Researcher: What is the target, and where does the antibody sit on it?

Modeller: It is an HTH luxR-type domain-containing protein from Actinomycetes, possibly just one domain of it. The antibody Fv is modelled against a largely helical surface that includes the stretch near the C-terminus. The structures and outcomes here are all predictions, and none has been checked by experiment.

Researcher: The target sequence is: MDFTGSTPSARTRRGIDSLTASEARVARLAVEGRTNREIGRQLRISHHTVDTHLRHTYQKLSVSSRVELTRLFLSKEGSRALRG

The starting Fv, with its heavy chain (HC) and light chain (LC) each numbered sequentially, is: VH: EVQLQQSGAELVRPGASVKLSCTTSGFINGPYLLHWVKQRPEQGLEWIGRLLYFNGITKYDPKFQGKATITVDTSSNTAYLHLSSLTSEDTAVYYCDGIPFGSTDDYWGPGTSVTVSS VL: DIVMTQSPSSLTVTTGEKVTMTCKSSQSLFSKDIKKEALTWYQQKPGQSPKLLIYWASTRASGVPDRFTGSGSGTDFTLSISGVQAEDLAVYYCQNDNYKTNTFGAGTKLELK

Folding the sequences together gives this model.
């Protein structure tokens, strides 16, 4: 039977479920090939905010570039991994 | 609620071309990936290619280069499979398979039967 | 180019039996990008479209009964059905899908005695 030991505190979730709504919107437009300025215009935020969202997205998805992000989106197995 | 509807059965002559359609509904923000799959009678599944829905980028199995062309009209939520220079080897059911953005699910259409006969 | 080899090509069983079928790939299906096996199982019942059964080699899709078990890694994969039911009569396909390659196996047909 399980001893009443403490469970470590929950870690921040990874994968696409860890993205904020803003990060997810930015990530989708980036995969579609839009520049940061184009994304900023569409979402009515600065291109600097777009860049911040993308950098957080890369960290959360364990990728280092827009190319790597796009590769995950190009297959069913990669797309499923975006869910975590 | 998510649905893929495919165009009706086709009876065509050798050497002709055909354009099959796959219309999606119920996807939040539309499908993200769409694949086309061929299945000849009494045979297995063959991957034709895929489409990244919103920018039209495609990739094909080498066997279908020059045979198949995948296009999309996002205003009507419809993807198309164009098959050219039809032969009896093209007689099959053709499925579309749609994957929503960030989903673990995929959704298959009911298939379109194409019969190539002289 | 990845070859997917399924065996056996068909199985005939009675309800309640356990069945096992295999899928071998010509190359490792482990994906460093996702740290998962890029191996998927589909079920296709007569006259129907394929239905997602297992992804990442061992993860059941939503709504799939736990009598379906996927296992394996690298190049060798197995689908097992414990306590086969009449509704499980179908052809089972394995598939590799990644950004480079996409290949189905030839299928294993499950029939009831």

What do HC p.Arg50Lys and p.Phe54Tyr do together?

Modeller: In CDR-H2, HC Arg50 rests against target Leu74 and hydrogen-bonds to its backbone, while HC Phe54 touches target Arg28 and Glu32. Predicted binding is essentially unchanged, so the start remains the working design. Lysine keeps only the hydrogen bond, and tyrosine only the Glu32 contact. These conservative swaps probably preserve enough of the original chemistry.

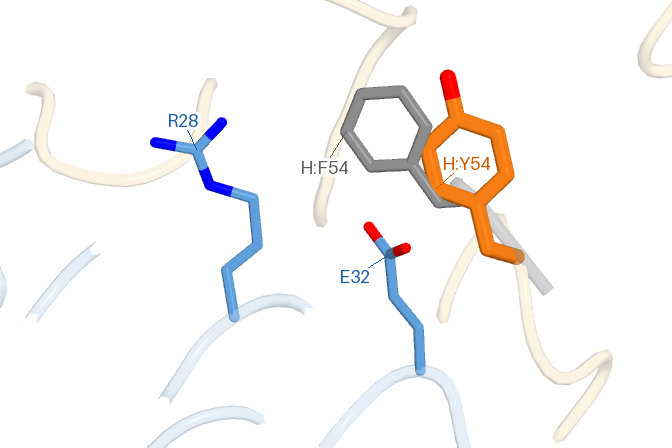
HC p.Phe54Tyr beside target Arg28 and Glu32, with the old side chain gray, the new one orange and target residues blue. Throughout, dashed lines are the polar contacts of just the one model drawn; only those that persist from model to model count as bonds in the text.

Researcher: What about HC p.Asn55Tyr?

Modeller: This CDR-H2 asparagine just grazes target Glu32. The variant is a poorer predicted binder and is dropped. It cannot be placed reliably on the target, so contacts offer no explanation.

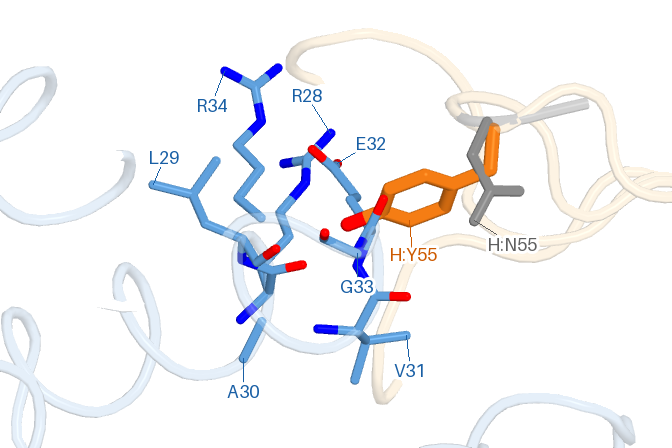
HC p.Asn55Tyr overlaid on the working design's pose, near target Arg28 through Arg34.

Researcher: And HC p.Thr104Val?

Modeller: In CDR-H3, the threonine touches target Arg83, and its backbone hydrogen-bonds to target Arg80. Predicted binding stays about level, and threonine is retained. Valine makes both interactions, suggesting that the hydroxyl contributes little.

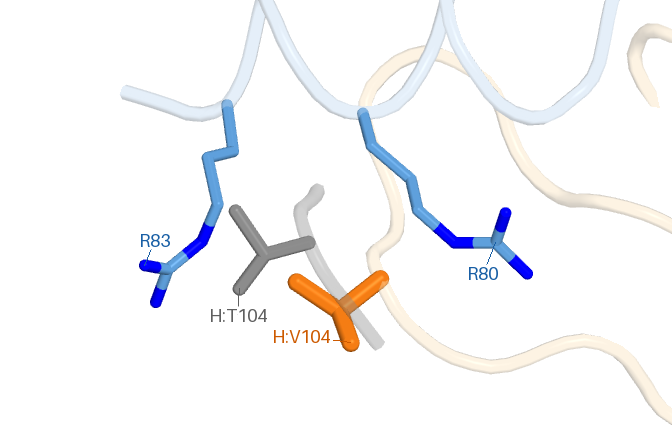
HC p.Thr104Val with target Arg80 and Arg83.

Researcher: What happens with LC p.Asp33Ala plus p.Ala38Leu?

Modeller: Both lie in CDR-L1, where LC Asp33 brushes target Arg71 and Leu72 and LC Ala38 meets target Glu77. Predicted binding is improved, and this becomes the working design. LC Ala33 sits against target Leu72 and forms a backbone-to-backbone hydrogen bond with target Ile16, while LC Leu38 still meets Glu77.

Elsewhere, LC Lys35 gains a hydrogen bond to the backbone of target Arg14, HC Tyr32 replaces HC Phe54 against target Glu32, and LC Ile34 leaves target Glu77 and Ala81. Removing a charge may let the loop settle on a nonpolar patch, but neither mutation can be credited alone.

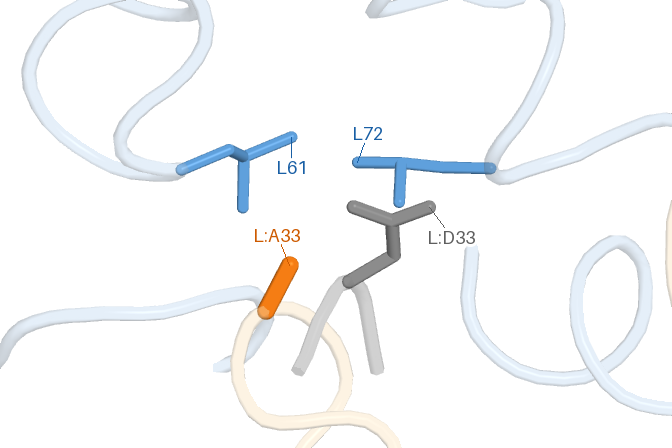
LC p.Asp33Ala near target Leu61 and Leu72, with the earlier binder overlaid on the new pose.

Researcher: How about LC p.Lys35Gln, in the same loop?

Modeller: The lysine makes that hydrogen bond to the backbone of target Arg14. This variant is a better predicted binder and is carried forward. Glutamine lies against Arg14, plausibly because a neutral side chain approaches arginine more easily than a positive one. LC Ile34 also reaches target Gly78 and HC Arg50 bonds to the backbone of target Leu74, while HC Leu33 loses target Ser75.

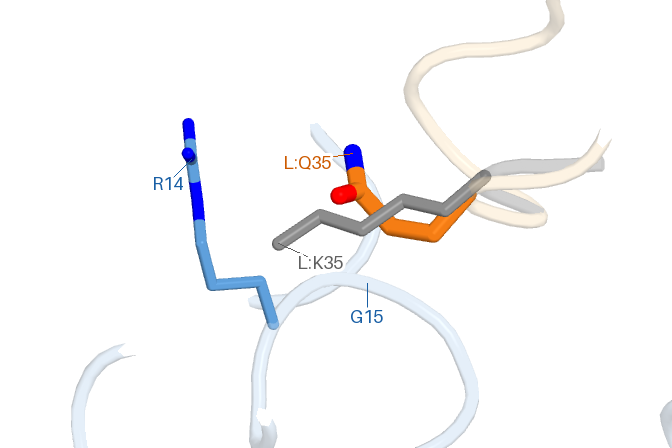
LC p.Lys35Gln with target Arg14 and Gly15.

Researcher: What does LC p.Leu39Ser do?

Modeller: This CDR-L1 leucine has only marginal contact with target Glu77. Predicted binding is about the same, so the working design stands. Serine is equally marginal, which probably explains the tolerance. HC Leu33 regains target Ser75, while LC Gln35 no longer rests against target Arg14.

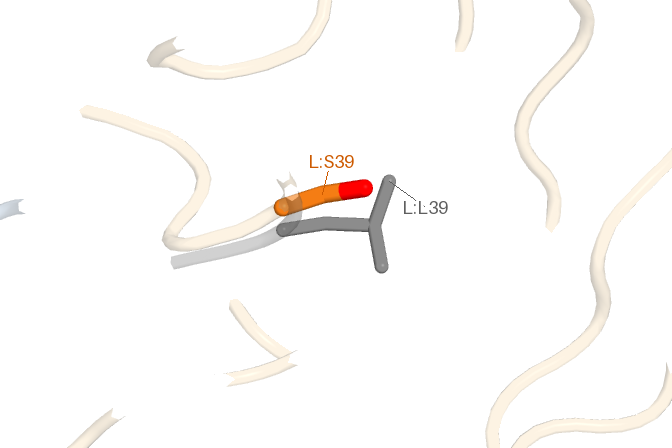
LC p.Leu39Ser, with no target residue near enough to be drawn.

Researcher: And HC p.Phe101Leu?

Modeller: In the working design, this CDR-H3 ring contacts target Arg28, Val31 and Leu82. Predicted binding is improved, and the mutation is kept. Leucine holds those contacts, adds target Ser79 and hydrogen-bonds to Arg28 through its own backbone. LC Leu52 gains contact with target Arg80, though HC Arg50 loses its hydrogen bond. A smaller hydrophobic side chain may let the loop sit closer.

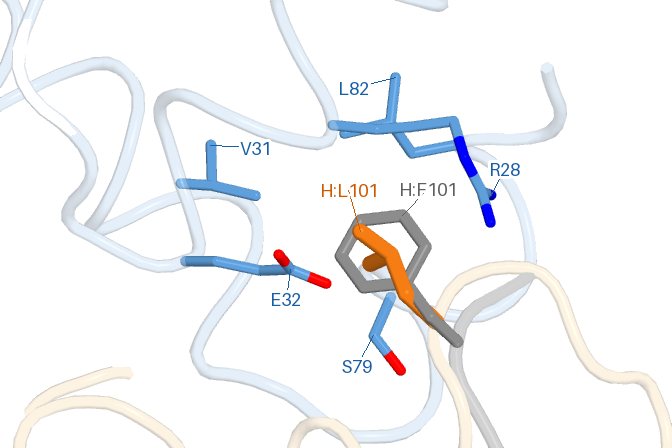
HC p.Phe101Leu among target Arg28, Val31, Glu32, Ser79 and Leu82.

Researcher: What about LC p.Asp97Tyr?

Modeller: This CDR-L3 aspartate touches target Ser75 and Lys76 and hydrogen-bonds to the Lys76 backbone. Predicted binding is reduced, so aspartate stays. Tyrosine touches both residues without making that bond. The backbone hydrogen bonds from HC Leu101 to target Arg28 and from LC Trp56 to target Glu77 also disappear. Bulk seems a poor substitute for a compact hydrogen-bond acceptor.

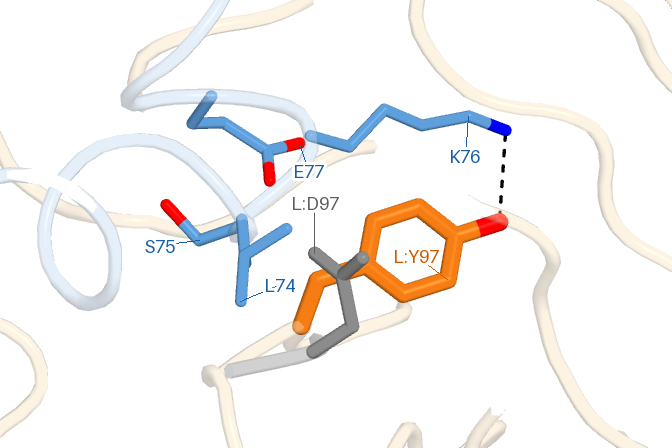
LC p.Asp97Tyr beside target Leu74, Ser75, Lys76 and Glu77.

Researcher: How does HC p.Tyr32Leu fare?

Modeller: From CDR-H1, the tyrosine lies against target Val31, Glu32, Phe73 and Ser79 and hydrogen-bonds to the Phe73 backbone. The variant is a far poorer predicted binder and is discarded. Leucine only skims Val31, Phe73 and Ser79, while HC Arg50 loses target Leu74 and LC Ile34 loses target Phe73. Leucine probably lacks both the reach and the polar tip to bridge these two target segments.

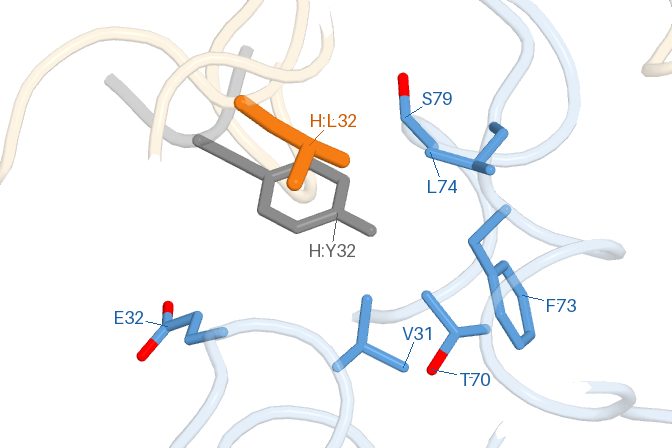
HC p.Tyr32Leu among target Val31, Glu32, Phe73 and Ser79.

Researcher: And HC p.Asn55Met?

Modeller: The asparagine has no consistent target contact in the working design. Predicted binding is effectively unchanged, and the mutation is left out. Methionine reaches target Glu32 and Gly33, but HC Leu101 loses its hydrogen bond to target Arg28, so gain and loss may cancel.

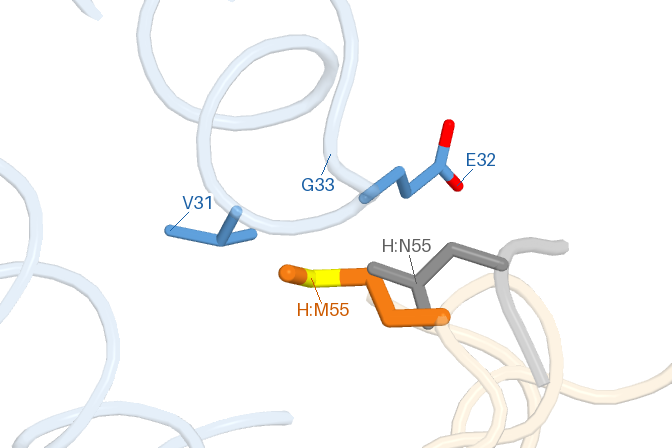
HC p.Asn55Met near target Val31, Glu32 and Gly33.

Researcher: What comes of pairing HC p.Pro31Arg with HC p.Leu52Phe?

Modeller: The CDR-H1 proline makes no lasting contact, and the CDR-H2 leucine touches target Leu74. Together they reduce predicted binding, and neither is kept. Phenylalanine still meets Leu74, while arginine touches target Glu32 but comes near the like-charged target Arg34. HC Tyr32 loses target Val31, Glu32 and its hydrogen bond to Phe73. That disturbance or the repulsion could outweigh gains at target Leu74 and Ser75, though the mutations' effects cannot be separated.

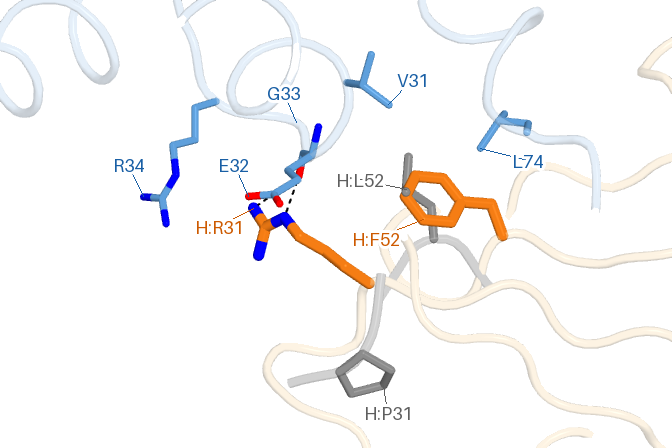
HC p.Leu52Phe and p.Pro31Arg with target Glu32, Arg34 and Leu74.

Researcher: What about HC p.Leu101Trp?

Modeller: The leucine contacts target Arg28, Val31, Ser79 and Leu82, with its backbone bonded to Arg28. Predicted binding is sharply reduced, so leucine remains. Tryptophan loses Ser79 and the hydrogen bond, and HC Tyr32, LC Ile34 and LC Leu52 each lose contact too. Since leucine also beats phenylalanine, the likely reading is that larger side chains hold the loop away.

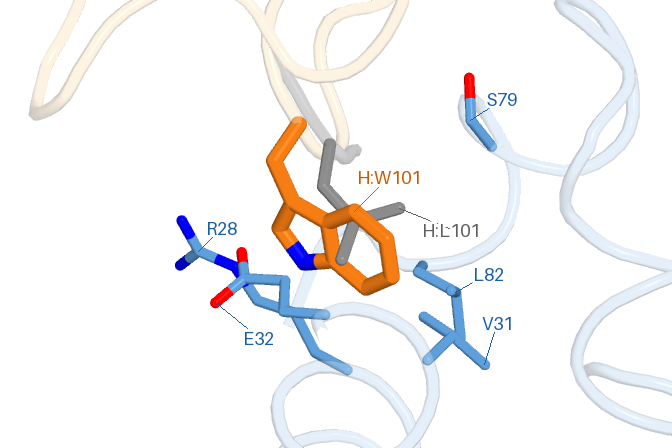
HC p.Leu101Trp among target Arg28, Val31, Glu32, Ser79 and Leu82.

Researcher: And LC p.Asp97Pro?

Modeller: The aspartate sits against target Ser75 and Lys76, bonded to the latter's backbone. Proline gives a poorer predicted binder and is set aside. It touches target Glu77 instead, and HC Tyr32 gains a hydrogen bond to the backbone of target Val31. Apparently these do not replace the aspartate's interactions.

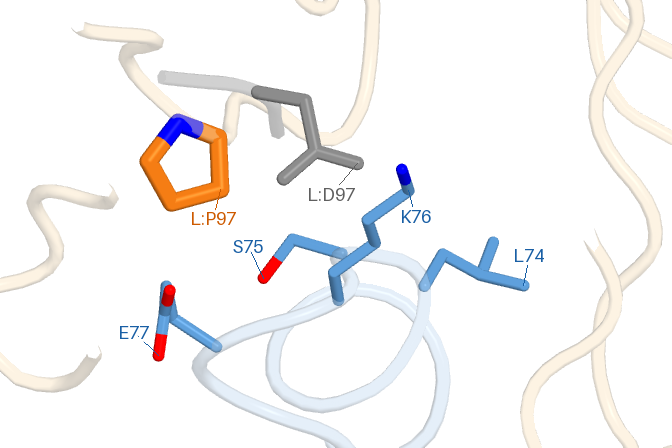
LC p.Asp97Pro with target Leu74 through Glu77.

Researcher: What does HC p.Phe54Leu do?

Modeller: The ring now touches only target Glu32. There is no appreciable change in predicted binding, and phenylalanine stays. Leucine makes the same contact. With tyrosine also tolerated, this position seems undemanding about shape.

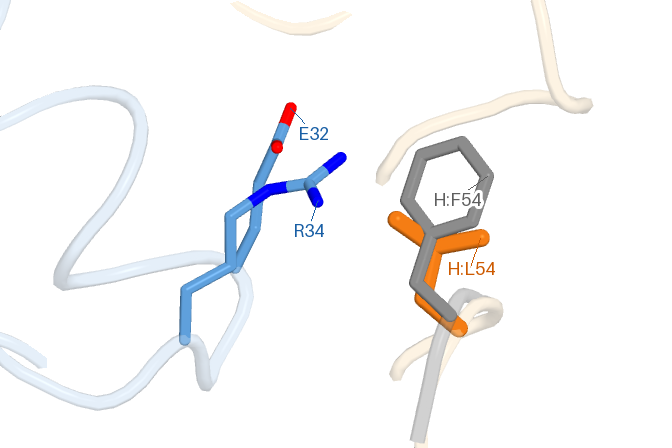
HC p.Phe54Leu near target Glu32 and Arg34.

Researcher: How about LC p.Asp97Gly?

Modeller: Again, the aspartate contacts target Ser75 and Lys76 and bonds to the Lys76 backbone. This variant is a much poorer predicted binder and is not kept. Glycine forms backbone-to-backbone hydrogen bonds with target Lys76 and Glu77. LC Tyr99 gains target Ser75, while LC Leu52 loses target Arg80. Tyrosine, proline and glycine all remove a carboxylate beside the target lysine, which is plausibly their shared cost, and glycine may also loosen the loop.

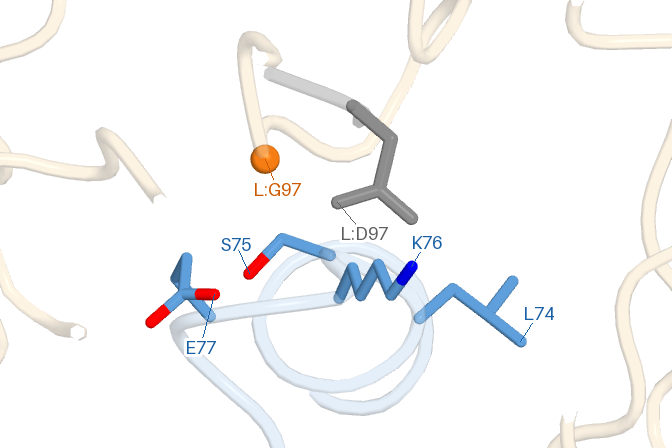
LC p.Asp97Gly beside target Leu74 through Glu77.

Researcher: And HC p.Pro31Arg with LC p.Asn98Thr?

Modeller: The proline has no stable target contact, and the CDR-L3 asparagine lightly brushes target Leu74 and Ser75. Predicted binding is reduced, leaving the working design as it is. Threonine grazes Ser75, and arginine forms a salt bridge with target Glu32. Despite gains at target Ser75 and Arg83, HC Tyr32 again loses target Val31, Glu32 and its bond to Phe73. The recurrence suggests that proline helps position its neighbour, although p.Pro31Arg never appears alone.

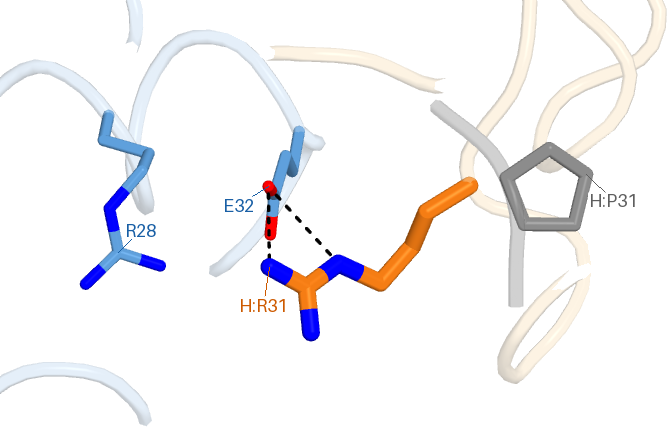
HC p.Pro31Arg with target Arg28 and Glu32.

Researcher: Which design comes out best overall?

Modeller: The one carrying LC p.Asp33Ala, p.Lys35Gln and p.Ala38Leu with HC p.Phe101Leu. It is a far better predicted binder than the start, and its interface is modelled with confidence. Its sequence is: VH: EVQLQQSGAELVRPGASVKLSCTTSGFINGPYLLHWVKQRPEQGLEWIGRLLYFNGITKYDPKFQGKATITVDTSSNTAYLHLSSLTSEDTAVYYCDGIPLGSTDDYWGPGTSVTVSS VL: DIVMTQSPSSLTVTTGEKVTMTCKSSQSLFSKAIQKELLTWYQQKPGQSPKLLIYWASTRASGVPDRFTGSGSGTDFTLSISGVQAEDLAVYYCQNDNYKTNTFGAGTKLELK

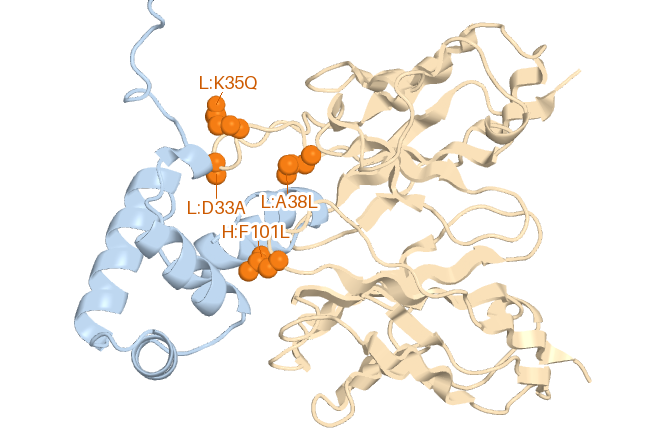
The whole final complex, with the target pale blue, the binder pale orange and side chains that differ from the start as orange spheres.

Researcher: So what does this target want from a binder?

Modeller: The predictions favor acidic and polar partners for its charged stretch. HC Asp97 and Asp106 form salt bridges with target Lys76 and Arg80 respectively, and LC Thr40 and Trp56 hydrogen-bond to target Glu77, though no variant probes those binder positions.

Among the positions varied, they favor aspartate at LC 97 beside target Lys76, tyrosine at HC 32 spanning target Val31 and Phe73, and a medium-sized hydrophobic leucine at HC 101. In CDR-L1, they favor neutral glutamine at LC 35 and the pairing of a small alanine at LC 33 with leucine at LC 38. The swaps at HC 50, 54 and 104 and LC 39 make little difference.

They argue against replacing LC Asp97, shortening HC Tyr32, or placing large rings at HC 101 or tyrosine at HC 55. Arginine at HC 31 is probably best avoided too, even when it offers a new salt bridge.